# Fitting a minibinder to a helical surface of an Inovirus Gp2 family protein

The surface covered by this binder lies across two helices of an Inovirus Gp2 family protein from Morganellaceae. It mixes charged and polar groups with exposed nonpolar side chains, and is bordered by loops.

Target sequence: MSKGTHNLYYQKRIEQAINKSLSEFKRLSIFRIDLRSPYGRIDYKDDHKVNTRFFESLKRRIMVDVKNKSHLWGRNLRVNVDYVWVREVGPINQKTHYHVALLLNKDVYYSTGHYHEGNNLAALIINAWDSALGLFNNPQKGLVQFSSCHYLEQEKIGFEQAYINTMHALSYLAKDYSKPYHDRFRCFGGSQ

Starting minibinder, 64 residues: MISPFISFLRFLKRKFGKVSSRNAIKLFNILSETLSLEEMIEYVEKNPGETERELRTGDFERLR

One target helix presents Lys12, Glu15, Gln16, Asn19, Leu22 and Ser23. The other presents Phe159, Glu160, Tyr163, Ile164 and Met167, with Gln154 in a nearby loop. The binder's first helix lies mainly against Glu160, Tyr163 and Ile164, while its second runs from Gln154 past Asn19 to Glu15.

All structures and outcomes here are computed rather than measured, with each change in binding reflecting how a structure prediction rates the variant's interface. Each variant carries one replacement and is compared with the current lead, initially the starting design.

## The two binder helices and their margins

Ile25→Trp, in the binder's second helix, makes the modelled interaction much weaker. Isoleucine rests against target Asn19, Leu22 and Ser23, whereas the tryptophan variant cannot be placed reliably on the target. The large indole ring probably needs more room than this site offers.

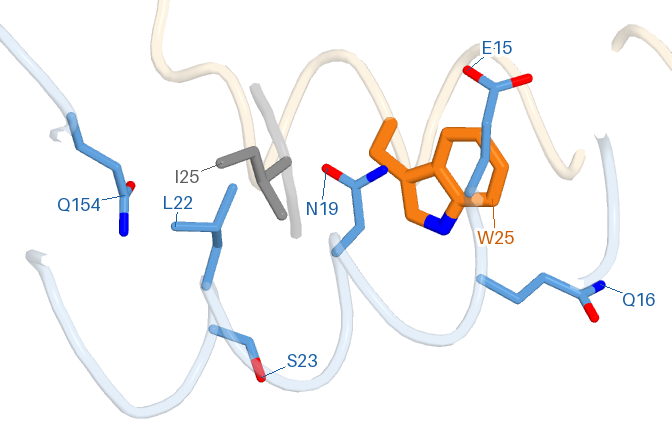
Ile25→Trp near target Asn19, Leu22, Ser23 and Gln154, with the old side chain in gray, the new one in orange and target residues in blue. Each close-up shows one of several predicted models, with close polar atoms joined by dashes; the text goes by what most predictions agree on, which may be fewer bonds.

Ser32→Ala leaves predicted binding essentially unchanged. Farther along the same helix, the serine only grazes target Lys12, and alanine makes no lasting contact. The hydroxyl seems to contribute little in this design, and with no gain from removing it, serine stays.

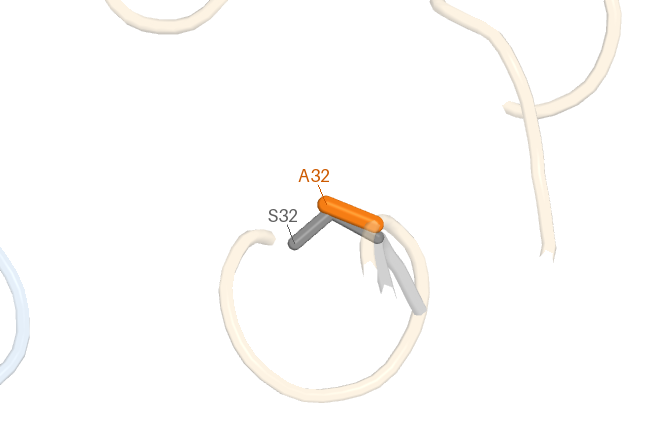
Ser32→Ala, with no target residue near enough to be drawn.

With Phe5→Ile, in the first helix, the modelled interaction holds about level. Phenylalanine lies against target Glu15 and Tyr163 and hydrogen-bonds to Glu15 through its backbone. Isoleucine keeps Tyr163 but trades Glu15 for Asn19. Meanwhile, binder Ser3 gains contact with Tyr163, and binder Ile6 loses target Ile164. Another hydrophobic side chain can apparently serve here, though the lead keeps phenylalanine.

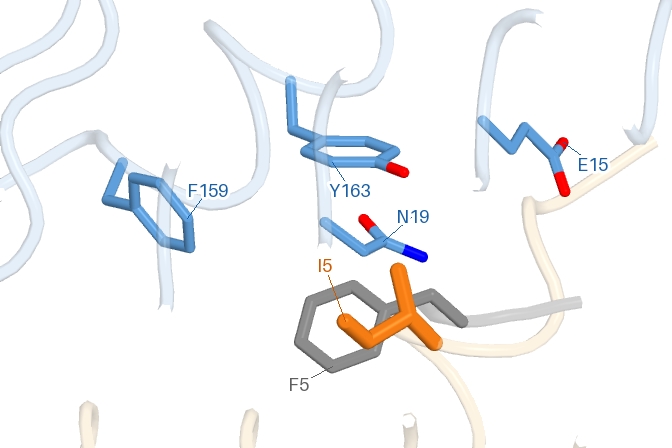
Phe5→Ile among target Glu15, Asn19, Phe159 and Tyr163.

Lys26→Thr has no appreciable effect on predicted binding. Neither residue holds a contact with the target from this second-helix position, which may explain the indifference. The replacement is not kept.

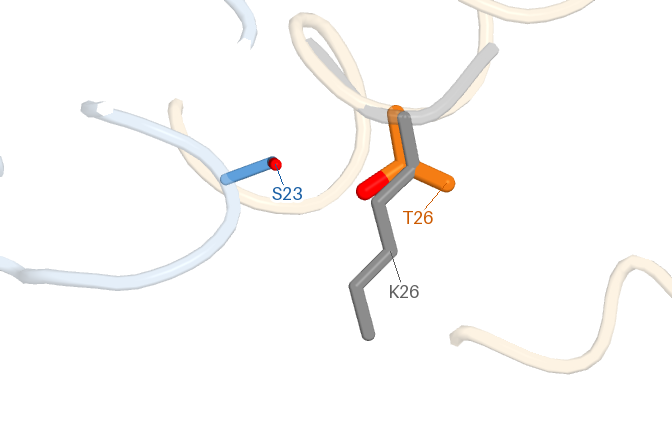
Lys26→Thr beside target Ser23.

Phe5→Arg is predicted to diminish binding sharply. Where phenylalanine sits against target Glu15 and Tyr163, arginine yields no dependable bound arrangement. Although it could in principle pair with the glutamate, the tolerance for isoleucine suggests that this position needs nonpolar packing and accommodates a charge poorly.

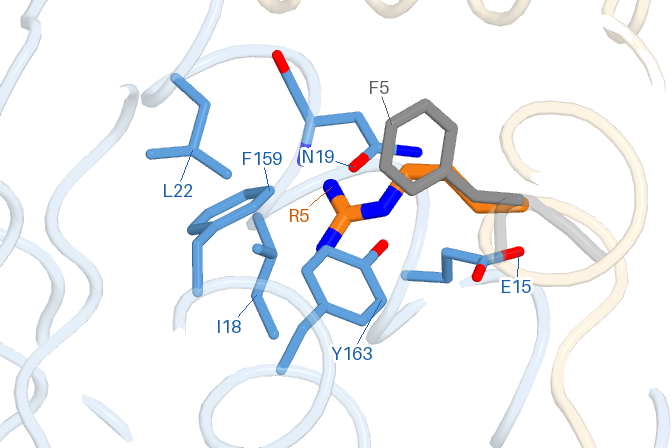
Phe5→Arg laid onto the earlier design's pose, near target Glu15, Ile18, Asn19, Leu22, Phe159 and Tyr163.

## The binder's loops

Ser36→Thr leaves the modelled interaction much as it was. This loop position follows the second helix, and neither residue engages the target, so the added methyl group presumably has nothing to meet. The starting design remains the current lead.

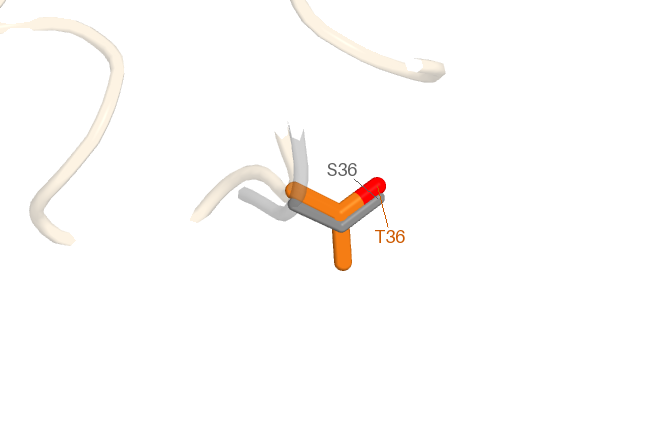
Ser36→Thr, with no target residue within drawing distance.

Ser3→Pro is predicted to boost binding greatly. In the loop before the first helix, serine hydrogen-bonds to target Glu15. Proline gives up that bond and settles against Tyr163, Ile164 and Met167. Covering this hydrophobic patch with a nonpolar ring is the likely benefit, and proline's restricted backbone may also steady the entry to the helix. This variant becomes the current lead.

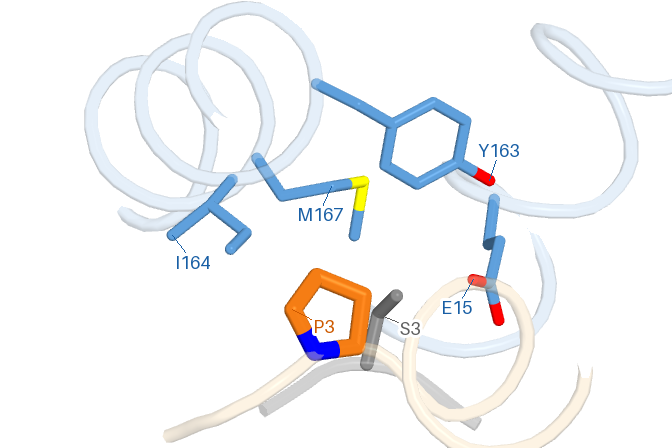
Ser3→Pro with target Glu15, Tyr163, Ile164 and Met167.

## Along the second helix

Ile25→Leu, made in the Pro3 lead, weakens the modelled interaction. Leucine touches the same target residues, Asn19, Leu22 and Ser23, but binder Ser21 and the backbone of Arg22 lose their hydrogen bonds to target Gln154. Moving the side chain's branch point outward may nudge this end of the helix away from the target loop.

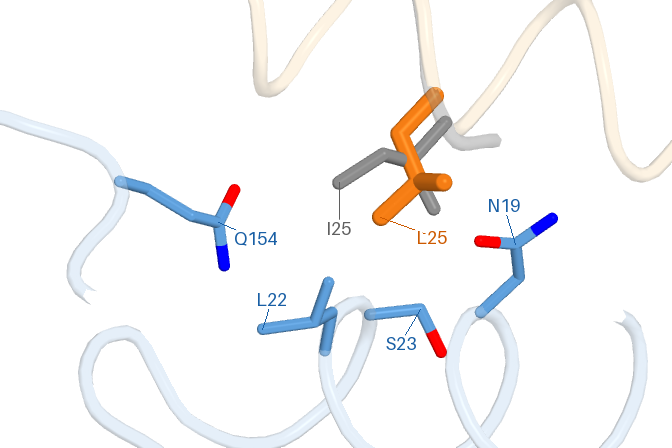
Ile25→Leu facing target Asn19, Leu22, Ser23 and Gln154.

After Lys26→Ala, predicted binding is about the same. In the current lead, lysine just brushes target Ser23. Alanine loses that marginal contact, while binder Ile25 gains one with Gln154. As with threonine, the side chain seems to matter little, and the lead is unchanged.

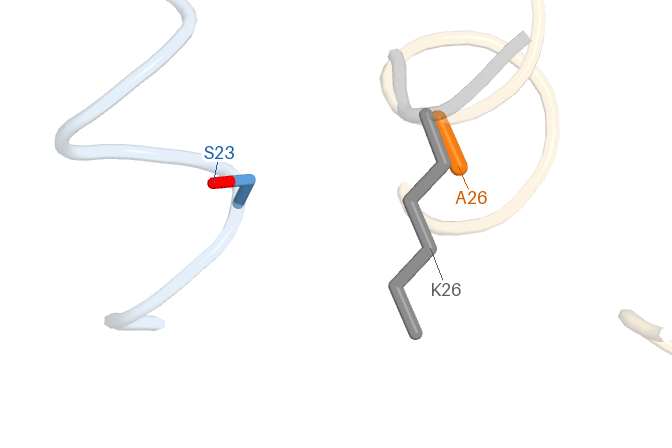
Lys26→Ala next to target Ser23.

Ser32→Trp is expected to diminish binding. In this lead, the serine's backbone hydrogen-bonds to target Lys12. Tryptophan instead leans on Lys12 and Gln16, while at target Gln154 binder Ile25 gains contact and Ser21 loses its hydrogen bond. Since alanine is tolerated in the starting design, the likelier problem is added bulk against a polar surface than loss of the hydroxyl.

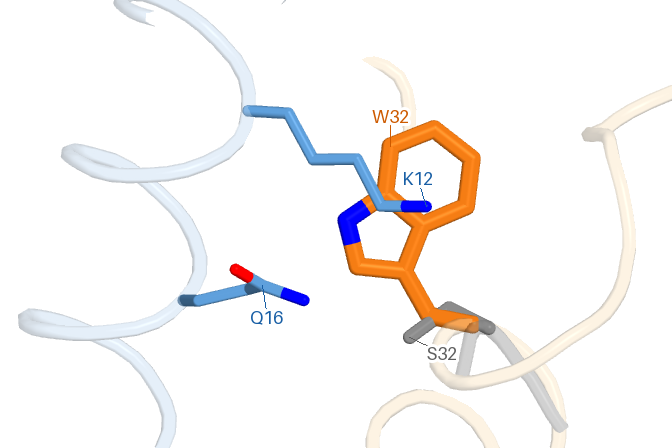
Ser32→Trp with target Lys12 and Gln16.

With Phe28→Glu, the modelled interaction gets weaker. The phenyl ring rests on target Glu15, and its replacement brings a negative charge close to that residue's own. Repulsion and lost packing plausibly outweigh a new contact between binder Ser21 and target Phe159. Phenylalanine stays.

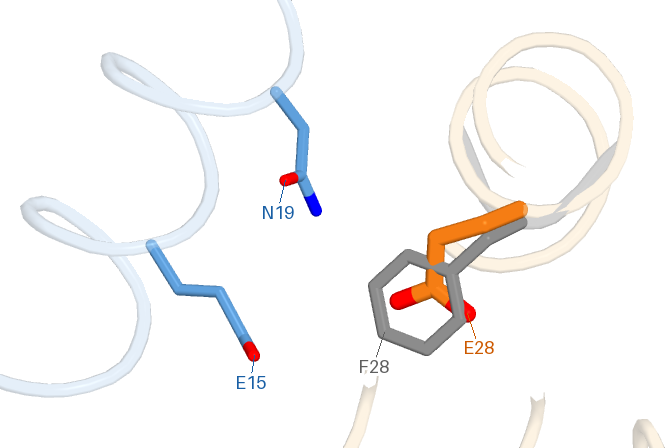
Phe28→Glu near target Glu15 and Asn19.

## Around target Glu160

Lys13→Arg makes little difference to predicted binding. Both side chains reach from the first helix to form a salt bridge with target Glu160, so either positive group appears adequate. Binder Ser21 also exchanges its hydrogen bond to Gln154 for contact with Phe159. The lead retains lysine.

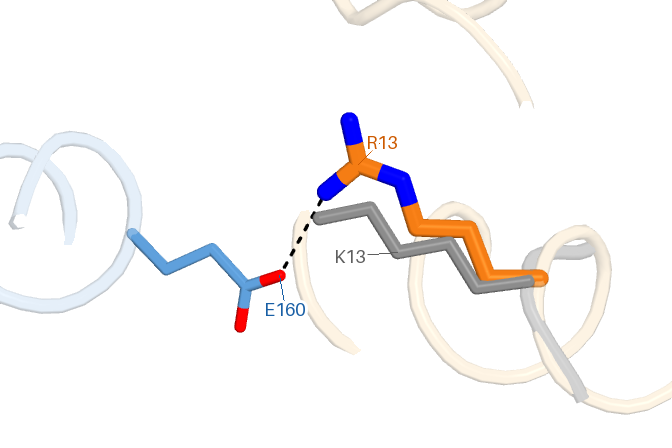
Lys13→Arg opposite target Glu160.

Ile6→Leu greatly weakens the modelled interaction. Both isomers contact target Glu160, Tyr163 and Ile164. With leucine, however, binder Leu9 loses Glu160 and Phe28 loses Glu15, while Ile25 gains Gln154. Isoleucine's shape may help seat both helices, although these contact changes do not fully explain so large an effect.

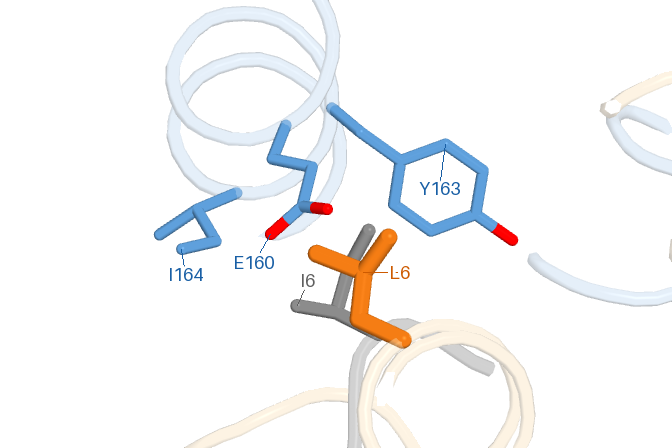
Ile6→Leu against target Glu160, Tyr163 and Ile164.

## Target Asn19 and the binder's third helix

Ile25→Ala makes the modelled interaction stronger. Alanine keeps contact with target Asn19 but no longer reaches Leu22 or Ser23. Elsewhere, binder Phe5 now meets Asn19, and Arg22 and Lys26 both meet Ser23. A smaller side chain probably lets the helix settle closer, a reading consistent with the setbacks from leucine and tryptophan. Ala25 joins Pro3 in the current lead.

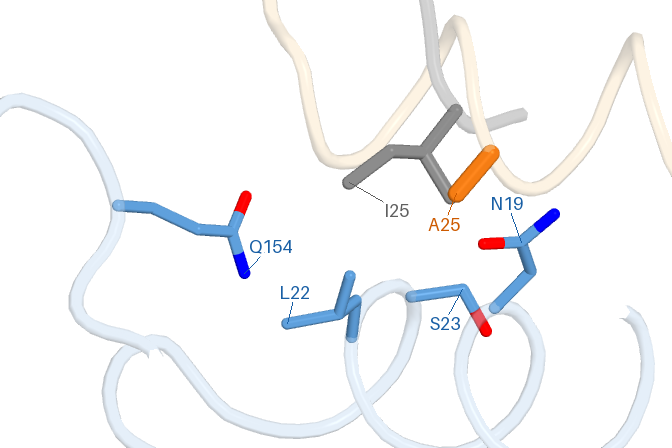
Ile25→Ala with target Asn19, Leu22, Ser23 and Gln154.

Glu45→Arg produces no clear change in predicted binding. Neither residue at this third-helix position makes a persistent target contact, so the charge reversal is probably too remote to matter. It is not carried forward.

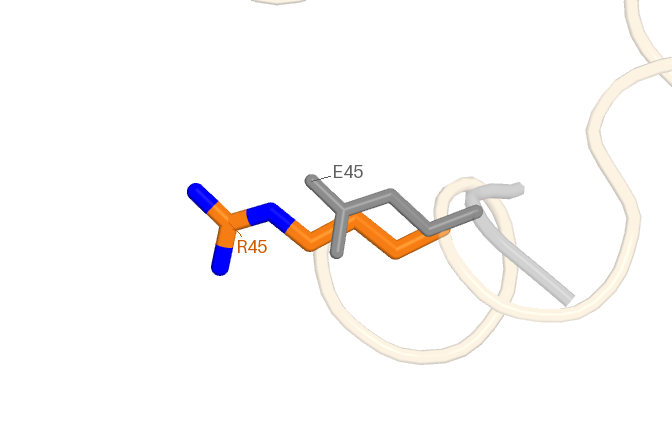
Glu45→Arg, with no target residue close enough to show.

## The complete interface

The best design overall combines Ser3→Pro and Ile25→Ala. Its interface is modelled with confidence, and its predicted binding is much stronger than that of the starting design.

Final sequence: MIPPFISFLRFLKRKFGKVSSRNAAKLFNILSETLSLEEMIEYVEKNPGETERELRTGDFERLR

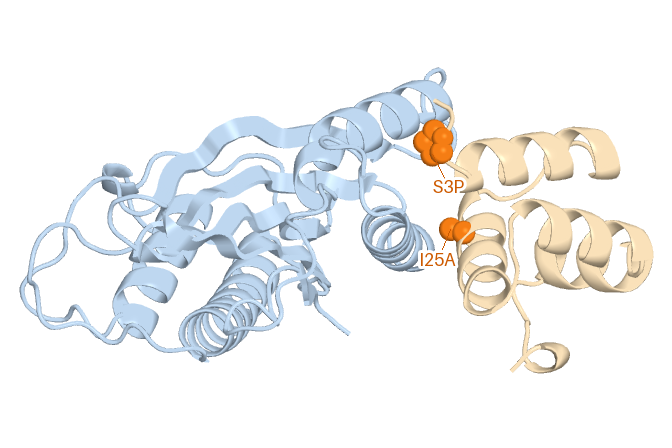
The final complex, with the target in pale blue, the binder in pale orange and the side chains from Ser3→Pro and Ile25→Ala as orange spheres.

The predictions favor a binder that covers the target's Tyr163, Ile164 and Met167 patch with closely fitting nonpolar residues: proline at position 3, phenylalanine or isoleucine at 5, and isoleucine at 6. Beside them, binder Leu9 rests on target Glu160, while Arg10 and a positive residue at 13 form salt bridges with it.

Along the second helix, they favor a small residue at 25, phenylalanine at 28 against target Glu15, and a compact residue at 32. Hydrogen bonds flank these positions in the final model, from binder Ser21 and Arg22 to target Gln154, and from Asn29, Ser32 and Glu33 to target Gln16, though their individual worth is not established. Binder positions 26, 36 and 45 are indifferent to the replacements tried.

The choices predicted to harm binding, and so best avoided, are arginine at 5, a negative charge at 28, a bulky ring at 25 or 32, and even the seemingly mild exchange of isoleucine for leucine at 6 or 25.